Client: Which surface of the target does this nanobody cover? The target is an N-acetyltransferase domain-containing protein from Bacteroidota.

Target sequence: MKEEFLTIPLVKNETDHQYEITIDGSKAFITYRENPAMITLLHTEVEPALQGNGASTAVIEKTLDAIEQSGKKLNPLCPLVVAYIKRHPEWKRIVTEQSKSLD

Starting nanobody: QVQLVETGGGLVQAGGSLRLSCAASGRTASTYTIAWFRQAPGTEREFVALISSRGSAQYADSVKGRFVISRDNDKNMAYLQMNSLKSEDTAIYYCGASKKYYVGVKITESGYDYWGQGTQVTVSS

Modelled complex:
Amino acid sequence: MKEEFLTIPLVKNETDHQYEITIDGSKAFITYRENPAMITLLHTEVEPALQGNGASTAVIEKTLDAIEQSGKKLNPLCPLVVAYIKRHPEWKRIVTEQSKSLD
Amino acid sequence: QVQLVETGGGLVQAGGSLRLSCAASGRTASTYTIAWFRQAPGTEREFVALISSRGSAQYADSVKGRFVISRDNDKNMAYLQMNSLKSEDTAIYYCGASKKYYVGVKITESGYDYWGQGTQVTVSS
């Protein structure tokens, strides 16, 4: 991710079921579902002020790091997350067995 | 606004246990993430454990397996059960509150807006 995003904290919004970053009042976020063993990432959205500056990459990378730290497995249904993992296949290490065929 | 009061500190022998309590008051106190931090003389406050409003817990590596955080939202209480205490656990323990549940990053005091006054825990050998 761009260096300017490294210090932006990731928030897990348990009310709206989304991982989010906020930059100057605008959000980039990924909606999720969760059970004790697994987090499913559903949809990524970047508010207009953040489009084209790499915010979607930043929120995806931070979310993958947070899921790995939680010890849960990933089910990537969000197309942007799927595309990111295809470009960075090392992240398959946290993907559930059912989702590892991302081709 | 949220007000926080810690209780349960004291002197304990190494290997012993203590249970700290954080009483939270104010409207919407149950919607906050509650965290315990500690501070020894000459150091910054360091993260110990947190619990989100929905009950998700995180722990500093130095306390995993020894400390257990819990909460009772009906009573607006958070608890830190500290087992197998060591001399390096000696510190003033503070509870803090935040509307945000931060994940995937080092937890620091700057993420918390409300603080109690602290309770001393002293572990003797």

Consultant: It covers a short strand and its flanking loops, from target P9 to E14, plus nearby Y19 and helix residue A66. In the binder's CDR3, Y101 and V103 form backbone-to-backbone hydrogen bonds with target K12 and L10, while K100 and Y102 lie against target V11. In CDR2, S52, R54 and S56 surround target E14. Numbering is sequential along each chain, not by an antibody scheme. All structures and binding changes here are computed, not measured.

Client: Could Y101->F/V105->I weaken the interaction with the target?

Consultant: Yes, it is predicted to weaken it greatly. Binder Y101 rests against target K12 and E14, while V105 only grazes target Q69. The variant has no reliable pose. Losing the tyrosine hydroxyl beside two charged residues may matter, but neither replacement is isolated. The starting design remains the reference, meaning the best design so far, on which each variant is built.

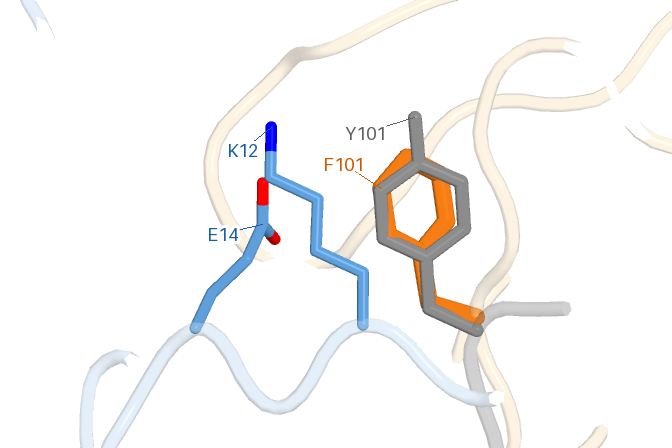
Y101->F is laid onto the reference pose near target K12 and E14, with the old side chain gray, the new one orange and target residues blue. Here and below, any dashes link polar atoms that lie close in one sampled model; some don't hold up in repeat predictions, and the text doesn't count them.

Client: So if I introduce G104->H, does binding go down?

Consultant: Yes, predicted binding drops sharply. G104 in CDR3 just brushes A66 and Q69 on the target helix, and with histidine the binder cannot be placed confidently. A ring probably needs more room than exists here, or the loop may need glycine's backbone freedom.

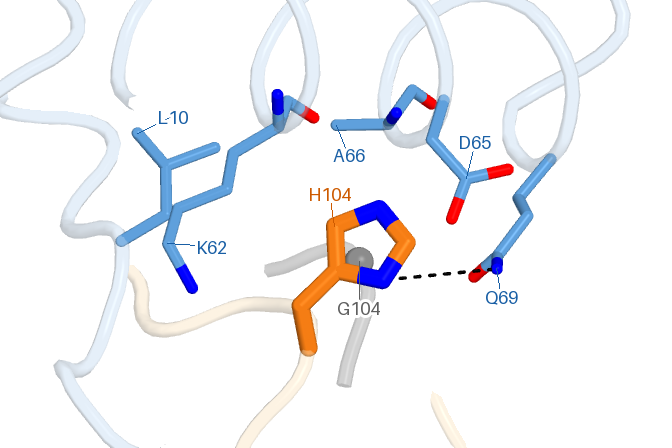
G104->H is shown with target L10, K62, D65, A66 and Q69.

Client: What does Y101->W/V103->H do to affinity for the target?

Consultant: It greatly reduces predicted affinity. Binder V103 nestles among target L10, K12, Y19 and A66, a largely nonpolar setting that suits valine. Histidine is bigger and more polar, and tryptophan adds bulk at 101. Either could disturb the backbone pairing, though there is no dependable pose to inspect.

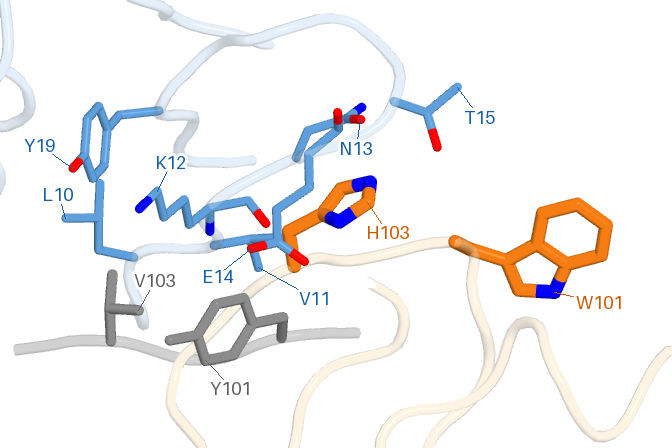
Y101->W/V103->H is laid onto the reference pose beside target L10 through T15 and Y19.

Client: Would you classify binding with S52->N/S56->H as increased, decreased or unchanged?

Consultant: Decreased, and by a lot in the prediction. Both CDR2 serines donate hydrogen bonds to target E14. Asparagine and histidine can also donate, yet no clear pose emerges, which suggests that the short reach of at least one serine matters.

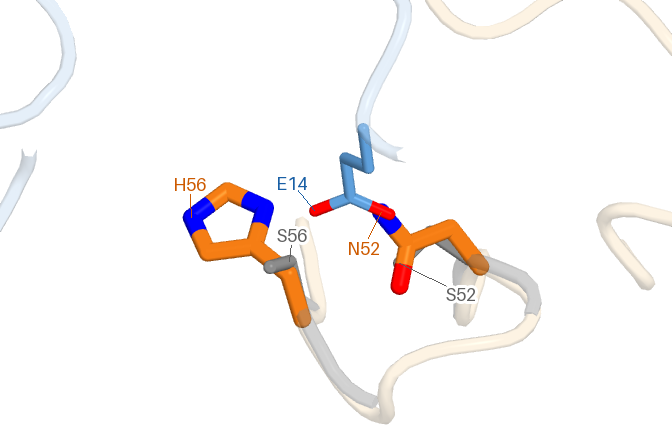
S52->N/S56->H is overlaid on the reference pose next to target E14.

Client: Could S52->R alone weaken the interaction?

Consultant: Yes, a severe weakening is expected. Arginine might seem a natural partner for target E14, but it replaces a serine already hydrogen-bonded to that carboxylate, and the binder's placement becomes uncertain. I infer that the long side chain does not fit, whatever its charge.

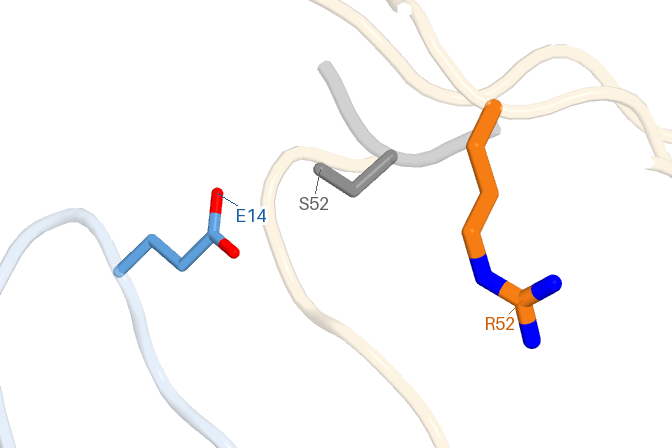
S52->R is shown with target E14.

Client: If I introduce Y101->W/V103->F, does binding go down?

Consultant: Yes, computed binding falls steeply, with no trustworthy pose. Phenylalanine keeps binder position 103 nonpolar but may overfill the space valine occupies between target L10, Y19 and A66. However, both variants at 103 also carry Y101->W, so the tryptophan could explain both losses.

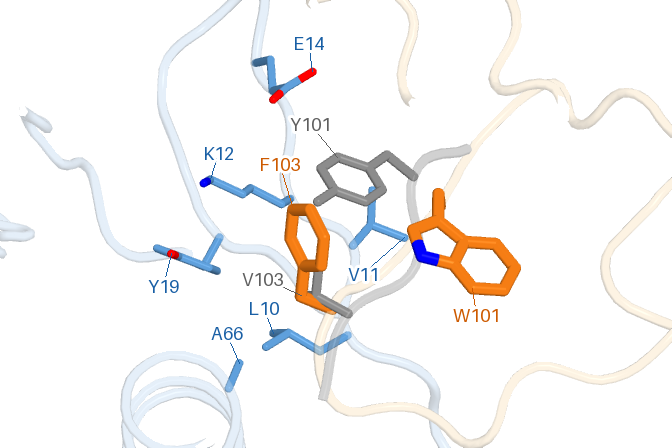
Y101->W/V103->F is laid onto the reference pose among target L10, V11, K12, E14, Y19 and A66.

Client: What does Y102->K do to affinity?

Consultant: It lowers predicted affinity drastically. The ring of binder Y102 lies against target P9 and V11, both nonpolar, and the lysine variant finds no convincing pose. A flexible, charged chain is probably a poor substitute for a flat aromatic face on this patch.

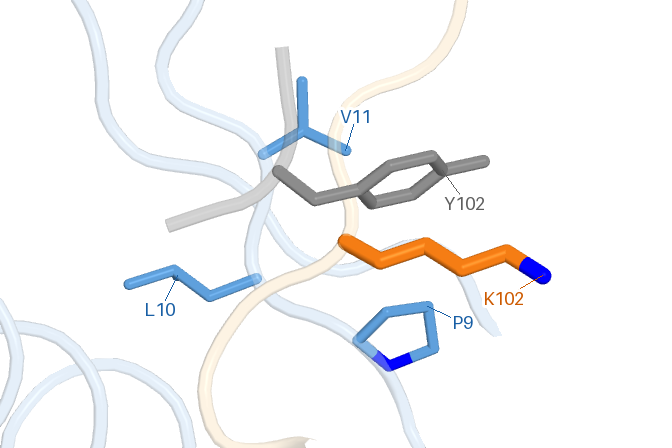
Y102->K is overlaid on the reference pose by target P9, L10 and V11.

Client: How would you classify the effect of S52->K/Y101->R on binding?

Consultant: As a large predicted decrease. The variant gives up the serine hydroxyl that bonds to target E14 and the ring that lies against K12 and E14, and its own contacts cannot be assigned reliably. Extra positive charge near the glutamate apparently does not compensate, though the two effects cannot be separated.

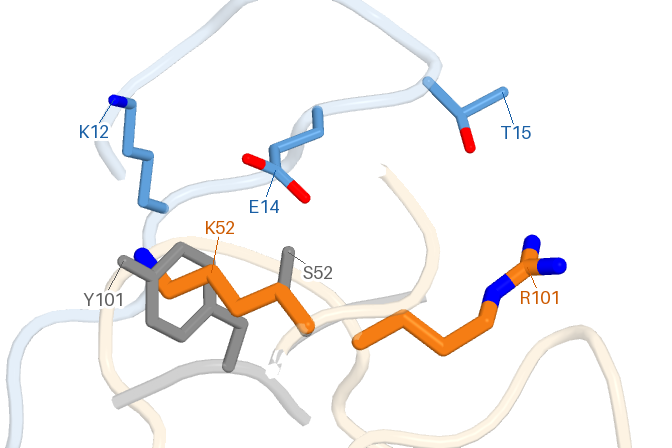
S52->K/Y101->R is laid onto the reference pose near target K12, E14 and T15.

Client: Could R54->K weaken the interaction?

Consultant: Unlikely; it is predicted to strengthen it. This CDR2 position leans on target E14 both before and after. Lysine keeps the positive charge with a smaller end group, which may sit more comfortably there, but the contacts themselves do not explain the gain. R54->K is carried forward into the reference.

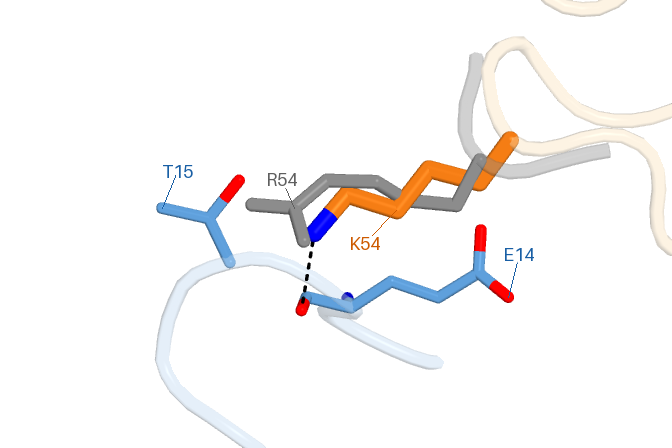
R54->K is shown with target E14 and T15.

Client: So if I introduce K54->R/Y112->F, does binding go down?

Consultant: Yes, modelled binding drops. The pose shifts, leaving the restored arginine without steady target contact, while CDR3 position 112 has none with either residue. Binder S52 and S56 lose their hydrogen bonds to target E14, and K100 leaves target V11. Instead, binder T33 bonds to target E14, S56 bonds to target K72, and Q58 touches target S70.

Those new contacts seem a poor trade. The reversal may explain the loss, but arginine was compatible with the starting pose, so Y112->F may contribute indirectly. The reference keeps K54 and Y112.

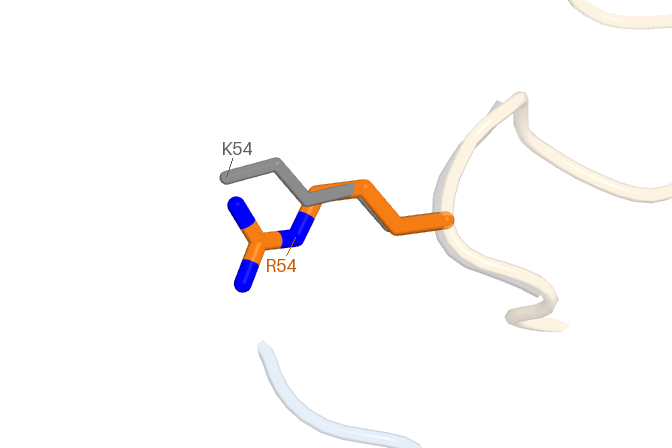
K54->R is shown with the earlier binder laid onto the new pose and no target residue close enough to draw.

Client: What does K100->Y/G111->Y do to affinity?

Consultant: It raises predicted affinity substantially. In CDR3, Y100 sits against target V11 as the lysine did, and Y111 lightly touches target P9, where glycine made no lasting contact. Aromatic rings plausibly cover this nonpolar patch better, although neither replacement can take the credit alone. Both join K54 in the reference.

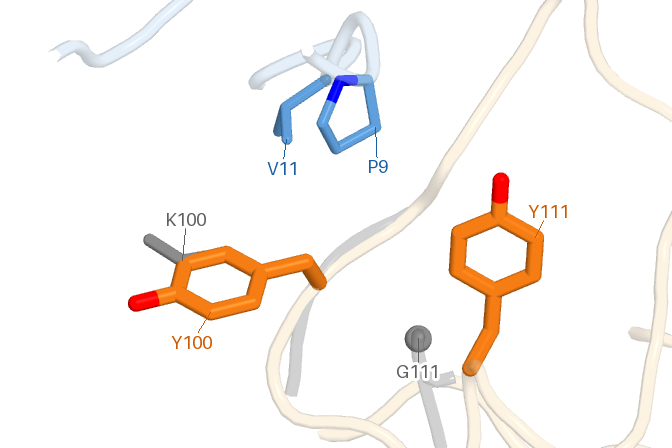
K100->Y/G111->Y is shown with target P9 and V11.

Client: Is binding increased, decreased or unchanged with S52->I/S56->R?

Consultant: Heavily decreased, according to the prediction. Both hydroxyls that bond to target E14 are removed, and no credible pose remains. Isoleucine's side chain cannot form a hydrogen bond, and arginine may be too long to replace the one from binder S56.

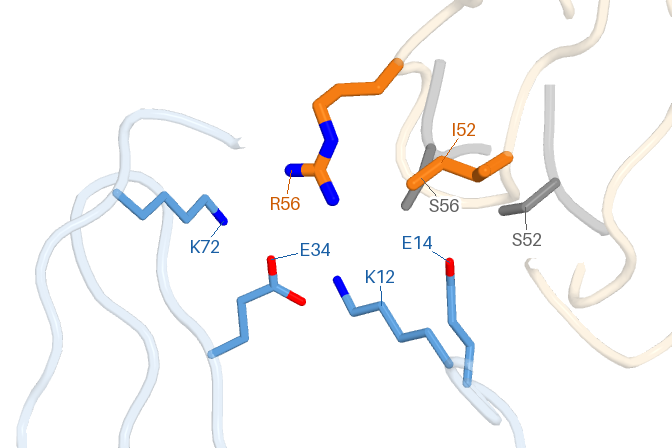
S52->I/S56->R is shown with target K12, E14, E34 and K72.

Client: Could S52->L/Y100->H weaken the interaction?

Consultant: Yes, it is expected to weaken it greatly. Leucine removes the hydrogen bond from binder S52 to target E14, while histidine offers target V11 a smaller, more polar ring than tyrosine. Either may hurt, and the pose is too uncertain to say more.

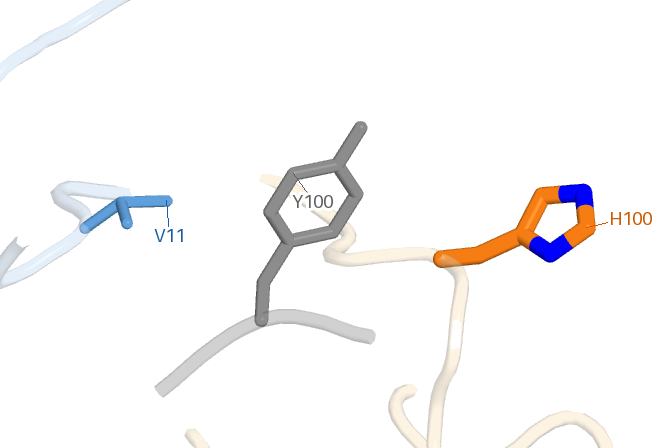
Y100->H is laid onto the reference pose beside target V11.

Client: If I introduce T31->S, does binding go down?

Consultant: No, predicted binding holds about steady. This CDR1 position makes no consistent target contact as threonine or serine, so losing a methyl group presumably changes little. The reference keeps T31.

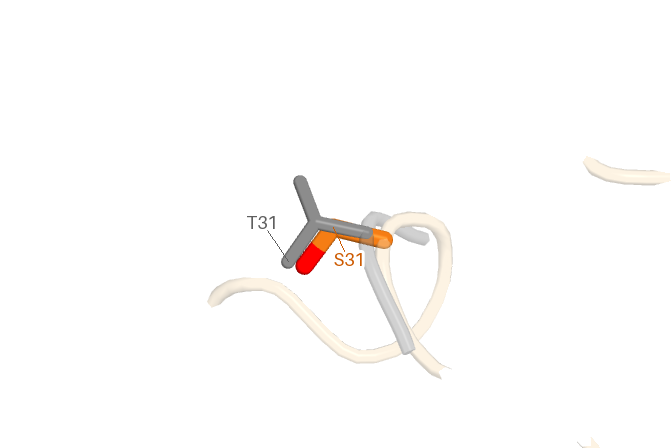
T31->S is shown with no target residue near enough to draw.

Client: What does S52->R do to affinity in the current reference?

Consultant: It again reduces predicted affinity severely. Binder S52 still bonds to target E14 in the reference, and arginine again leaves the complex poorly defined. The gains elsewhere do not appear to offset a long side chain at this position.

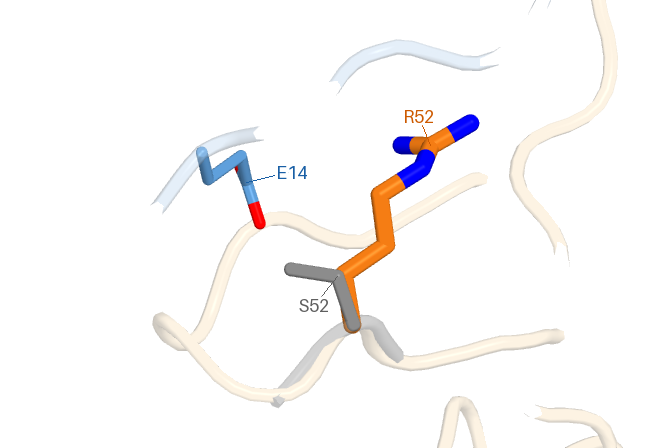
S52->R is overlaid on the reference pose next to target E14.

Client: How would you classify the effect of G104->V?

Consultant: Computed binding is strongly decreased. In the current reference, the backbone of binder G104 forms a hydrogen bond with target Q69. Valine loses that bond and lies against target P9, where binder Y111 also settles more closely. As with histidine, a side chain here may keep the loop from fitting against the helix, and the added nonpolar contact does not seem to repay that.

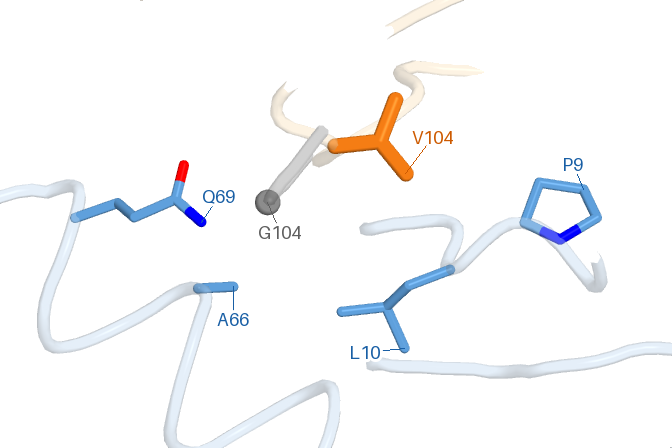
G104->V is shown with target P9, L10, A66 and Q69.

Client: Could S53->Y/G104->V weaken the interaction?

Consultant: Yes, a large weakening is predicted. In the reference, S53 in CDR2 only skims target E14 and G104 bonds to target Q69, whereas the variant has no reliable placement. G104->V is very costly alone, so the tyrosine's share is unclear.

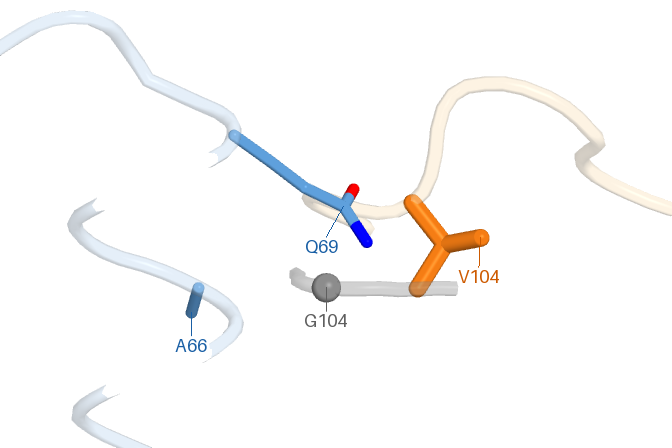
G104->V is laid onto the reference pose near target A66 and Q69.

Client: Which design is best overall?

Consultant: The one carrying R54->K/K100->Y/G111->Y. It is predicted to bind far better than the start, with a confidently modelled interface.

Final sequence: QVQLVETGGGLVQAGGSLRLSCAASGRTASTYTIAWFRQAPGTEREFVALISSKGSAQYADSVKGRFVISRDNDKNMAYLQMNSLKSEDTAIYYCGASKYYYVGVKITESYYDYWGQGTQVTVSS

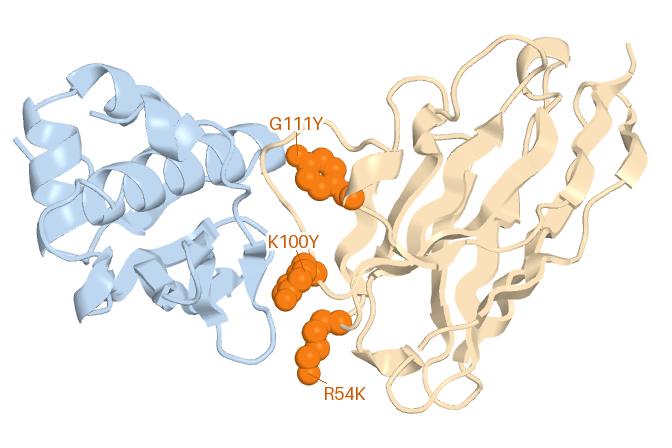
The whole final complex is shown with the target pale blue, the binder pale orange and the side chains that differ from the start as orange spheres.

Client: What does this target want from a binder?

Consultant: The predictions favor a CDR3 that pairs its backbone with target L10 and K12 through binder V103 and Y101. They favor aromatic cover over target P9 and V11, from binder Y102 and the jointly introduced Y100 and Y111, and glycine at 104, whose backbone reaches target Q69. Tyrosine at 101 and compact, nonpolar valine at 103 look worth keeping, though neither is ever replaced alone.

Around target E14, they favor short hydrogen-bond donors, binder S52 and S56, with lysine preferred over arginine at 54. Of the two serines, the evidence is firmer for S52. They argue against larger side chains at 52 or 104, lysine in place of the ring at 102, and trading a well-placed hydrogen bond for a positive charge simply because a glutamate is nearby.